# Design review of a minibinder against RNA polymerase subunit beta

The target was DNA-directed RNA polymerase subunit beta from Actinomycetes, possibly a single domain of it.

Target sequence: MRAAHDTAHALVDGARDTDDPAVLDRIVAFTDKNGIDALAELWSRSSPSSLPGALWRIYLLRAVIQQDAVGTSLLFQRGIETLTTIDAAVTGAVNPTGPKEIKDLADQILRGVFRGDFGVALDRAASFSRIVASGAGSIADDQELLNPERASELTTRAHRYSVTAEEFATCAKLFRAGTLD

Starting binder: SPLSKEEKKFARIVKKVRKELEAKIPPKETKMVINTAKNLFKAFGKPTEKVVKTVKKILLLMRDFFIAQN

A model of the two together, with the target as the first chain:
């Protein structure tokens, strides 16, 4: 789908040309309020290994965090305890990482897509997703005996975050090779 | 407050594209495309010629996509 590719590049290039850092915050805010629905529709069908697919998945990641920052922060905190420190450093999370810090991190990752090194933004998104996946899996194990329905839900979320992490990591590799399109 | 030169140019582009969309696609999709373009224009803040060019490009691409879908 060439339109998804071309709109994604135009938006990223246009945002990167601006001198006003608040532009990115306003674009992000409009995605929360149905403000860019036509672009979301174009991008939602794109390959997970494409620029528009990556933008769509970062938008979705942010939307999940906005919907449940408390729940996401609990998963993230457990994931940090479970994983090595390399993912925490790559994601750039502030310690301690509560709901506000999780929301700020999601906004920083999205700003990095439009302003900073896109490959770094994708690496941060991948590391975040791995941390949350690990946290969800760890809590699912804790809940298995006493709350099996919750444990099953958390296992499904862990799988979804793991797949998302792989997709972001693939996009980062393609971007650095000059082949993310 | 009076509209800048750039704001007037963007308004003319939107008006022309809205007419093209209204002739070819359902009203709900027309509104979605036009609102997306207007929101992007507002998000860029200060209306410069560069901003008009960027949002125009995105608007025309969305137009062509949604027409092709119908």
């Amino acid at each position: 789908m060439r339109a998804a590719h071309d709109t994604a590049h135009a938006l990223v290039d246009g945002a990167r040309d601006t001198d006003d850092p608040a532009v990115l915050d306003r674009i992000v805010a409009f995605t929360d309020k149905n403000g860019i629905d036509a672009l979301a529709e174009l991008w939602s069908r794109s390959s997970p290994s494409s620029l528009p697919g990556a933008l769509w998945r970062i938008y979705l990641l942010r939307a999940v965090i906005q919907q449940d920052a408390v729940g996401t922060s609990l998963l993230f905190q457990r994931g940090i305890e479970t994983l090595t420190t390399i993912d925490a450093a790559v994601t750039g999370a502030v310690n301690p990482t509560g709901p506000k810090e999780i929301k700020d991190l999601a906004d920083q990752i999205l700003r990095g897509v439009f302003r900073g090194d896109f490959g770094v933004a994708l690496d941060r998104a991948a590391s975040f997703s791995r941390i949350v996946a690990s946290g969800a899996g760890s809590i699912a194990d804790d809940q298995e005996l006493l709350n099996p329905e919750r444990a099953s839900e958390l296992t499904t979320r862990a799988h979804r975050y793991s797949v998302t992490a792989e997709e972001f990591a693939t996009c980062a590799k393609l971007f650095r090779a000059g082949t993310l399109d | 407050s009076p509209l800048s030169k750039e704001e007037k140019k963007f308004a003319r582009i939107v008006k022309k594209v809205r007419k093209e969309l209204e002739a070819k696609i359902p009203p709900k999709e027309t509104k979605m495309v036009i609102n997306t373009a207007k929101n992007l224009f507002k998000a860029f803040g200060k209306p410069t010629e560069k901003v008009v060019k960027t949002v125009k490009k995105i608007l025309l691409l969305m137009r062509d996509f949604f027409i092709a879908q119908n």

Nothing was measured at the bench: all structures and effects on binding are a model's predictions.

1. The first round combined A43V+F66H. Binder Ala43, on helix 2, lay against target Arg26, Ile27 and Phe30, its backbone hydrogen-bonded to Arg26, while Phe66, on helix 3, covered target Ala38, Glu41 and Leu42. The pair was predicted to impair binding sharply. Val43 kept alanine's contacts, but His66 only grazed Ala38 and Glu41, and binder Ile58 and Phe65 lost target Leu11 and Ala3, respectively. Helix 3 may have loosened, though neither edit could be blamed alone.

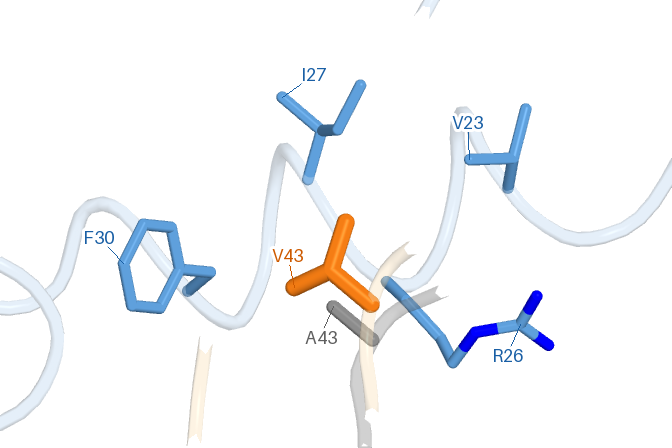
A43V, with the old side chain gray, the new one orange, and target Val23, Arg26, Ile27 and Phe30 blue. The close-ups each come from a single predicted structure, whose polar contacts are dashed; a bond that most other predictions lack is treated as absent in the text.

2. A11K+L61G changed binder Ala11, on helix 1 with no lasting target contact, and Leu61, on helix 3 against target Asp6 and Thr7. This was predicted to improve binding, and the variant became the incumbent. Lys11 stayed off the interface, and Gly61 merely brushed target Ala3, Thr7 and Leu42. Binder Ile58 gained target Thr7, and Thr36 traded target Ile36 for Phe30. Removing leucine's bulk perhaps let the helices settle differently, but the edits were not separated.

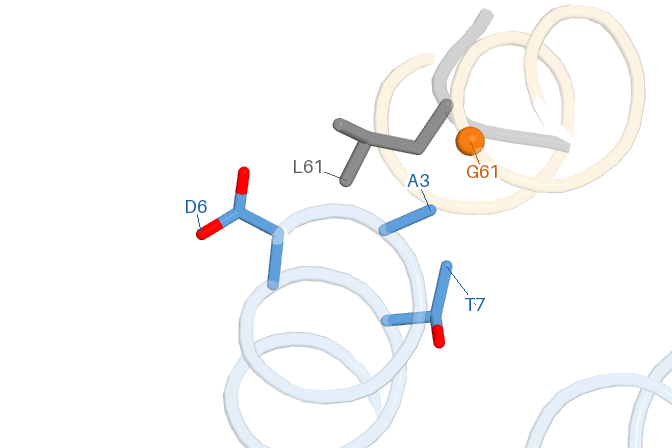
L61G beside target Ala3, Asp6 and Thr7.

3. In L40I+I58M+F66K, the outgoing Leu40, on helix 2, had touched target Leu11 and Phe30; Ile58, on helix 3, target Thr7, Ala10, Leu11 and Leu39; and Phe66 target Ala38 and Glu41. Predicted to impair binding, the set was dropped. Ile40 shifted to target Ile36, Met58 kept isoleucine's partners, and Lys66 formed a salt bridge with Glu41. That charge pair apparently could not offset the altered hydrophobic packing.

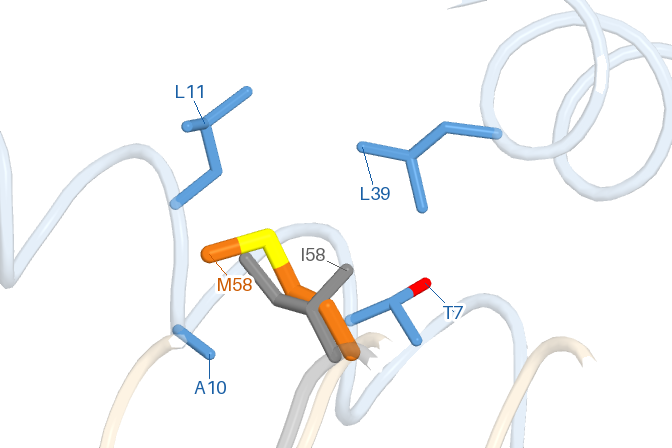
I58M among target Thr7, Ala10, Leu11 and Leu39.

4. Next came T36I+K42M+K57Y. On helix 2, Thr36 had nestled among target Phe30, Gly35, Ala38 and Leu39, hydrogen-bonding to the Gly35 backbone, and Lys42 had skimmed target Arg26. On helix 3, Lys57 had rested on target Ala10. The edits were predicted to impair binding severely, and the binder could no longer be placed reliably. Losing threonine's hydroxyl was one plausible cause, since isoleucine's side chain cannot hydrogen-bond.

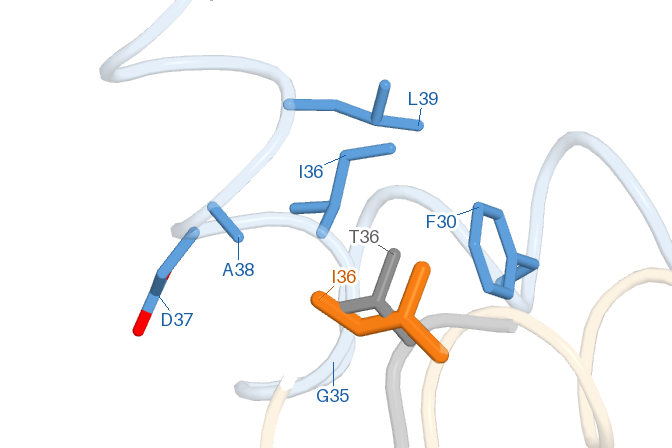
T36I with target Phe30, Gly35, Ala38 and Leu39.

5. F66V alone replaced the binder ring that lay on target Ala38 and Glu41. Predicted binding was essentially unchanged, and the incumbent stayed. Val66 made no persistent contact, while binder Thr54 picked up target Ala10. The ring's contacts therefore seemed either dispensable or readily compensated.

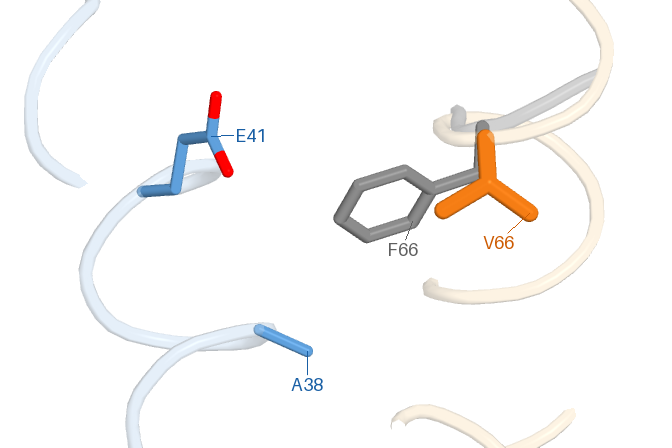
F66V near target Ala38 and Glu41.

6. F44I+M62Q altered Phe44, which reached from helix 2 to target Gly14, Ala15 and Ile27, and Met62, which reached from helix 3 to target Ala38 and Leu39. A large impairment of binding was predicted, with no trustworthy arrangement of the complex. Glycine and alanine leave room on a helix for a flat ring, which branched isoleucine may fill poorly. Alternatively, glutamine's polar amide may have been costly on a nonpolar patch.

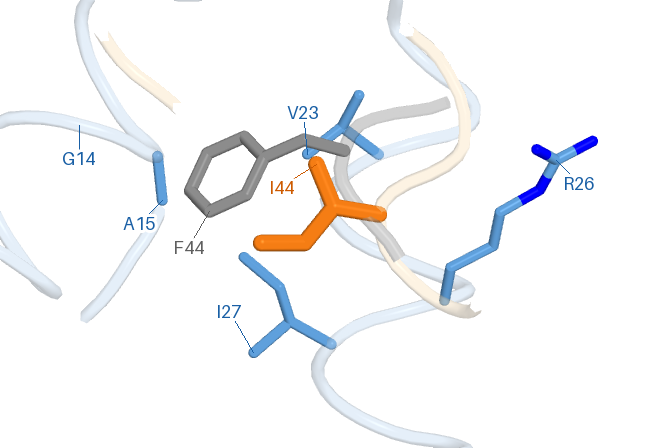
F44I with target Gly14, Ala15, Val23 and Ile27.

7. K42Q+F44E exchanged the same Phe44, along with Lys42 and its faint contact with target Arg26. These edits were predicted to impair binding greatly, and the binder's position was again uncertain. Glutamate probably could not stand in for a hydrophobic ring, because burying a charge without a partner is expensive, although a contribution from Gln42 was not excluded.

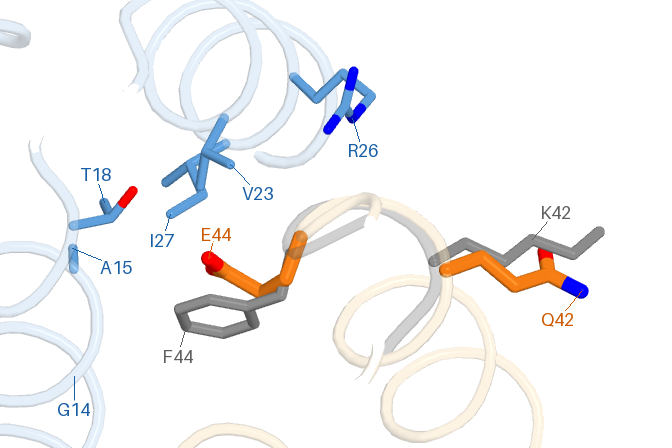
K42Q+F44E laid onto the earlier design's pose, with target Gly14, Ala15, Arg26 and Ile27.

8. A43W+I58Y put aromatic rings in place of Ala43, which touched target Arg26 and Ile27, and Ile58, which sat among target Thr7, Ala10, Leu11 and Leu39. The model predicted strongly impaired binding and settled on no dependable complex. One or both rings were probably too large for the space between the two proteins.

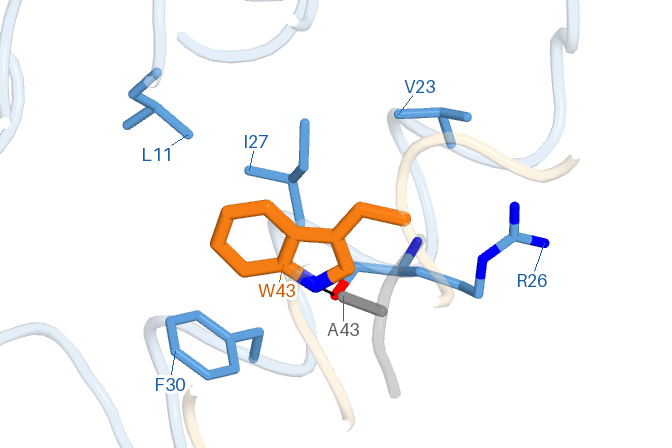
A43W with target Leu11, Val23, Arg26, Ile27 and Phe30.

9. The single edit M62L replaced the methionine lying on target Ala38 and Leu39. It was predicted to improve binding and joined A11K+L61G in the incumbent. Leu62 kept both partners and added target Leu42, while binder Thr54 gained target Ala10. Here the credit belonged to one edit. Leucine, hydrophobic but branched and less flexible than methionine, likely fitted this aliphatic patch more snugly.

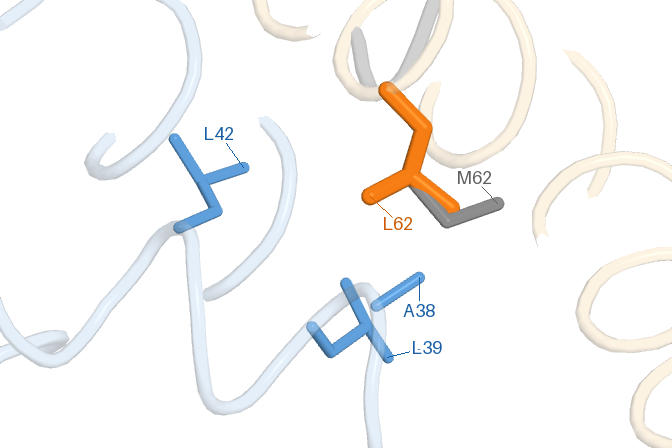
M62L beside target Ala38, Leu39 and Leu42.

10. This round tried L40V+I58Q+F65Y. Leu40 had met target Leu11 and Phe30; Ile58 target Thr7, Ala10, Leu11 and Leu39; and Phe65, on helix 3, target Glu41, Leu42 and Arg45. Together the edits were predicted to impair binding heavily. Val40 made only glancing contacts, Gln58 hydrogen-bonded to the Thr7 backbone but lost both target leucines, and Tyr65 lay on target Met1 and Leu42. Thinner hydrophobic packing around target Leu11 plausibly outweighed the new bond.

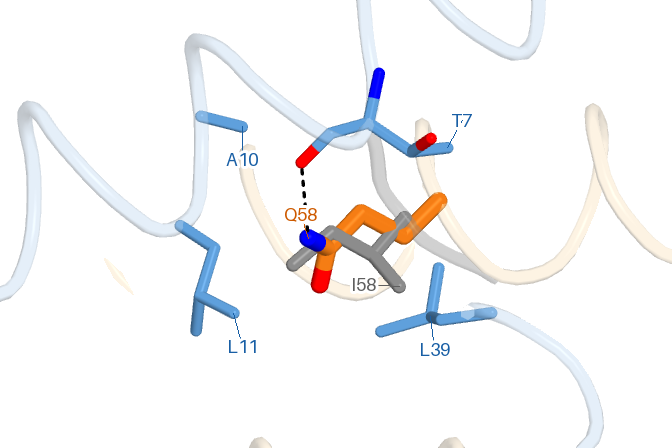
I58Q among target Thr7, Ala10, Leu11 and Leu39.

11. Of the residues changed by K38D+N39E+N70Q, only Asn39, on helix 2, had a steady partner, target Phe30. Neighbouring Lys38 and terminal Asn70 had none. The combination was predicted to improve binding and was carried forward. Glu39 still leaned on Phe30 and the other two remained free, so the contacts did not explain the gain. Acidic residues might have eased repulsion within the lysine-rich binder.

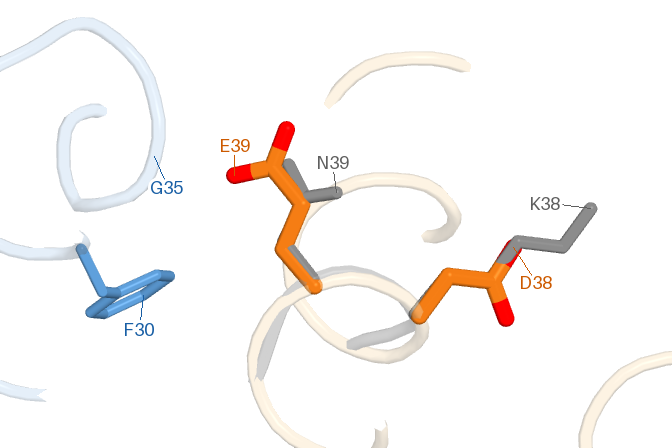
K38D+N39E with target Phe30 and Gly35.

12. A43I enlarged the binder alanine that now touched only target Arg26, through packing and a backbone hydrogen bond. The prediction for binding hardly moved, so alanine was retained. Ile43 kept that bond and added target Ile27 and Phe30, but binder Phe44 lost Ile27 and Thr36 lost Phe30. The larger side chain seemed to take over surface that its neighbours had already covered.

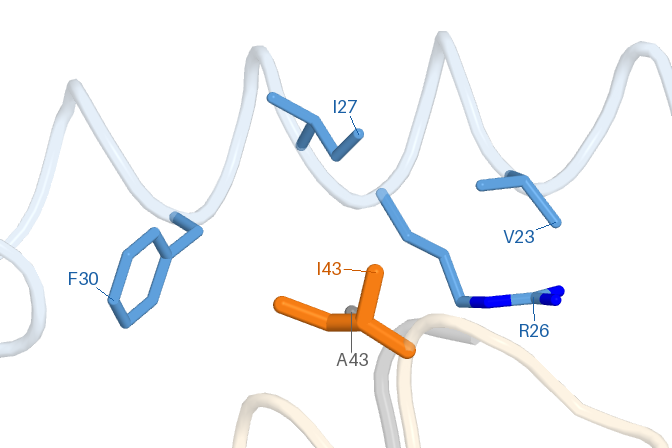
A43I beside target Val23, Arg26, Ile27 and Phe30.

13. F66L+Q69W edited the end of helix 3, where Phe66 rested on target Ala38 and Glu41 and Gln69 hydrogen-bonded to target Arg45. Binding was predicted to be greatly impaired. Leu66 held no steady contact, and Trp69 lay against Arg45 without the hydrogen bond. Because losing the Phe66 contacts had been tolerated in round 5, Q69W was the likelier cause, though it was never tried alone.

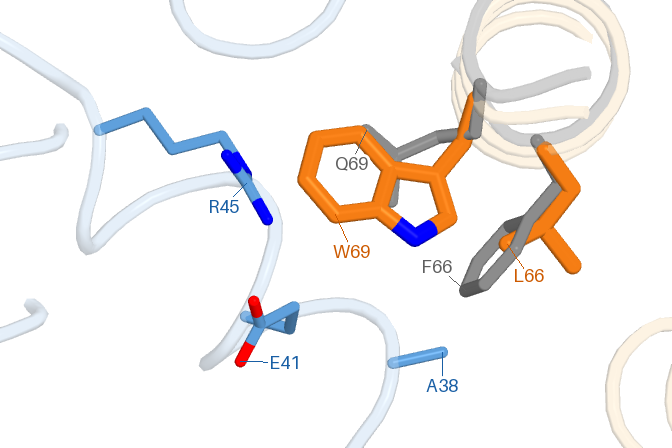
F66L+Q69W with target Ala38, Glu41 and Arg45.

14. I13E+M32K replaced Ile13, on helix 1 and off the interface, and Met32, on helix 2 against target Ala38. The pair was predicted to leave binding about the same and was not adopted. Lys32 kept Ala38 and formed a salt bridge with target Glu41, but binder Glu29 also came close to Glu41. Attraction and repulsion may have cancelled.

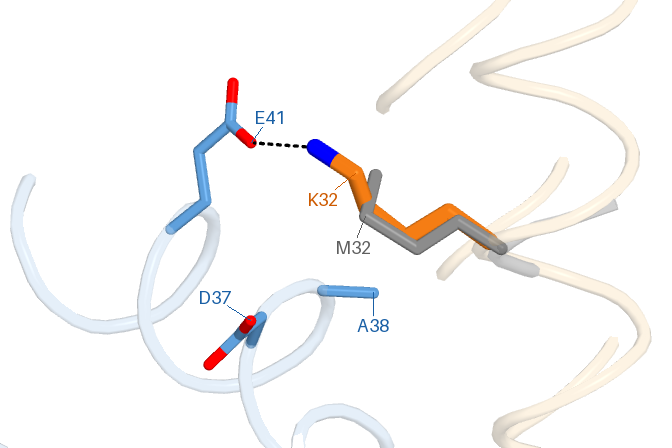
M32K near target Asp37, Ala38 and Glu41.

15. Before E39H+T54S, binder Glu39 leaned on target Phe30, and Thr54, on helix 3, on target Ala10. The two edits were predicted to impair binding by a wide margin. His39 kept Phe30, Ser54 only skimmed target Ala10 and Gly14, and binder Lys50 lost its salt bridge to target Asp17. Threonine's methyl group may have helped seat this part of helix 3, although removing the charge of Glu39 could also have mattered.

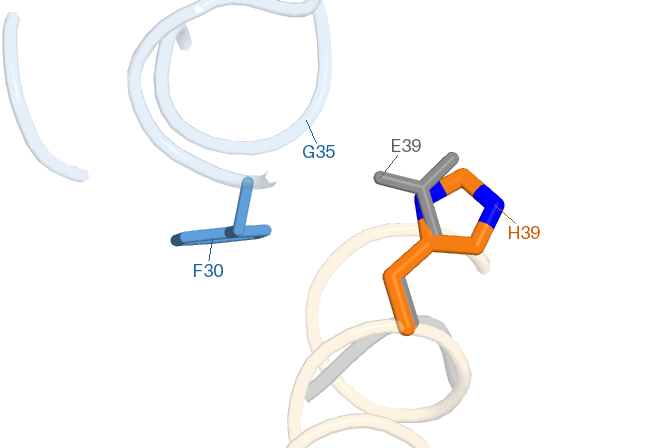
E39H with target Phe30 and Gly35.

16. L40Y+G61S changed Leu40, then touching target Phe30, and Gly61, in marginal contact with target Ala3, Thr7 and Leu42. The variant was predicted to impair binding severely, and the incumbent stood. Tyr40 met target Leu11, Ile27 and Phe30 and hydrogen-bonded to the Leu11 backbone, while Ser61 touched target Ala3. However, binder Phe44, Lys57 and Phe65 lost target Ala15, Ala10 and Glu41, respectively, suggesting that the added bulk displaced existing packing.

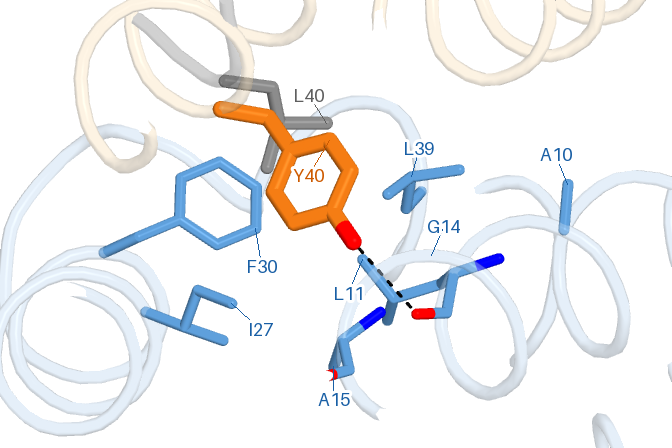
L40Y among target Leu11, Ala15, Ile27 and Phe30.

The best design was the incumbent from round 11, carrying A11K+K38D+N39E+L61G+M62L+N70Q. It was predicted to bind far better than the start, with a confidently modelled interface.

Final binder: SPLSKEEKKFKRIVKKVRKELEAKIPPKETKMVINTADELFKAFGKPTEKVVKTVKKILLGLRDFFIAQQ

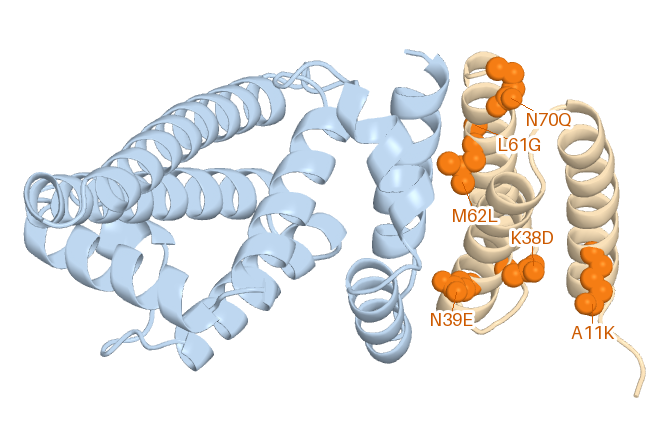
The final complex, with the target pale blue, the binder pale orange and side chains that differ from the start as orange spheres.

Overall, the predictions favored two binder helices presenting closely fitted, mostly hydrophobic side chains. The core appeared to be an aromatic Phe44 over target Gly14, Ala15, Val23 and Ile27, an aliphatic Ile58 among target Thr7, Ala10, Leu11 and Leu39, and Leu62 on target Ala38 and Leu39. Only the preference for Leu62 was isolated; the others were inferred from combined edits. Around this core, the favored design kept Thr36, Glu39 and Leu40 on target Phe30, Thr54 on target Ala10, Phe65 by target Leu42, and glycine at binder position 61. Polar links lay at the ends of helix 3, from Lys50 to target Asp17 and from Gln69 to target Arg45.

The model tolerated lysine, isoleucine and valine at binder positions 32, 43 and 66, respectively, without gain. It disfavored combinations that removed the Phe44 ring, put glutamine at 58 or 62, replaced Thr36 or Thr54, or introduced large aromatics at 40, 43, 58 or 69. New salt bridges and hydrogen bonds did not ensure better predicted binding, so the predictions favored refining the existing fit over adding contacts at a neighbour's expense.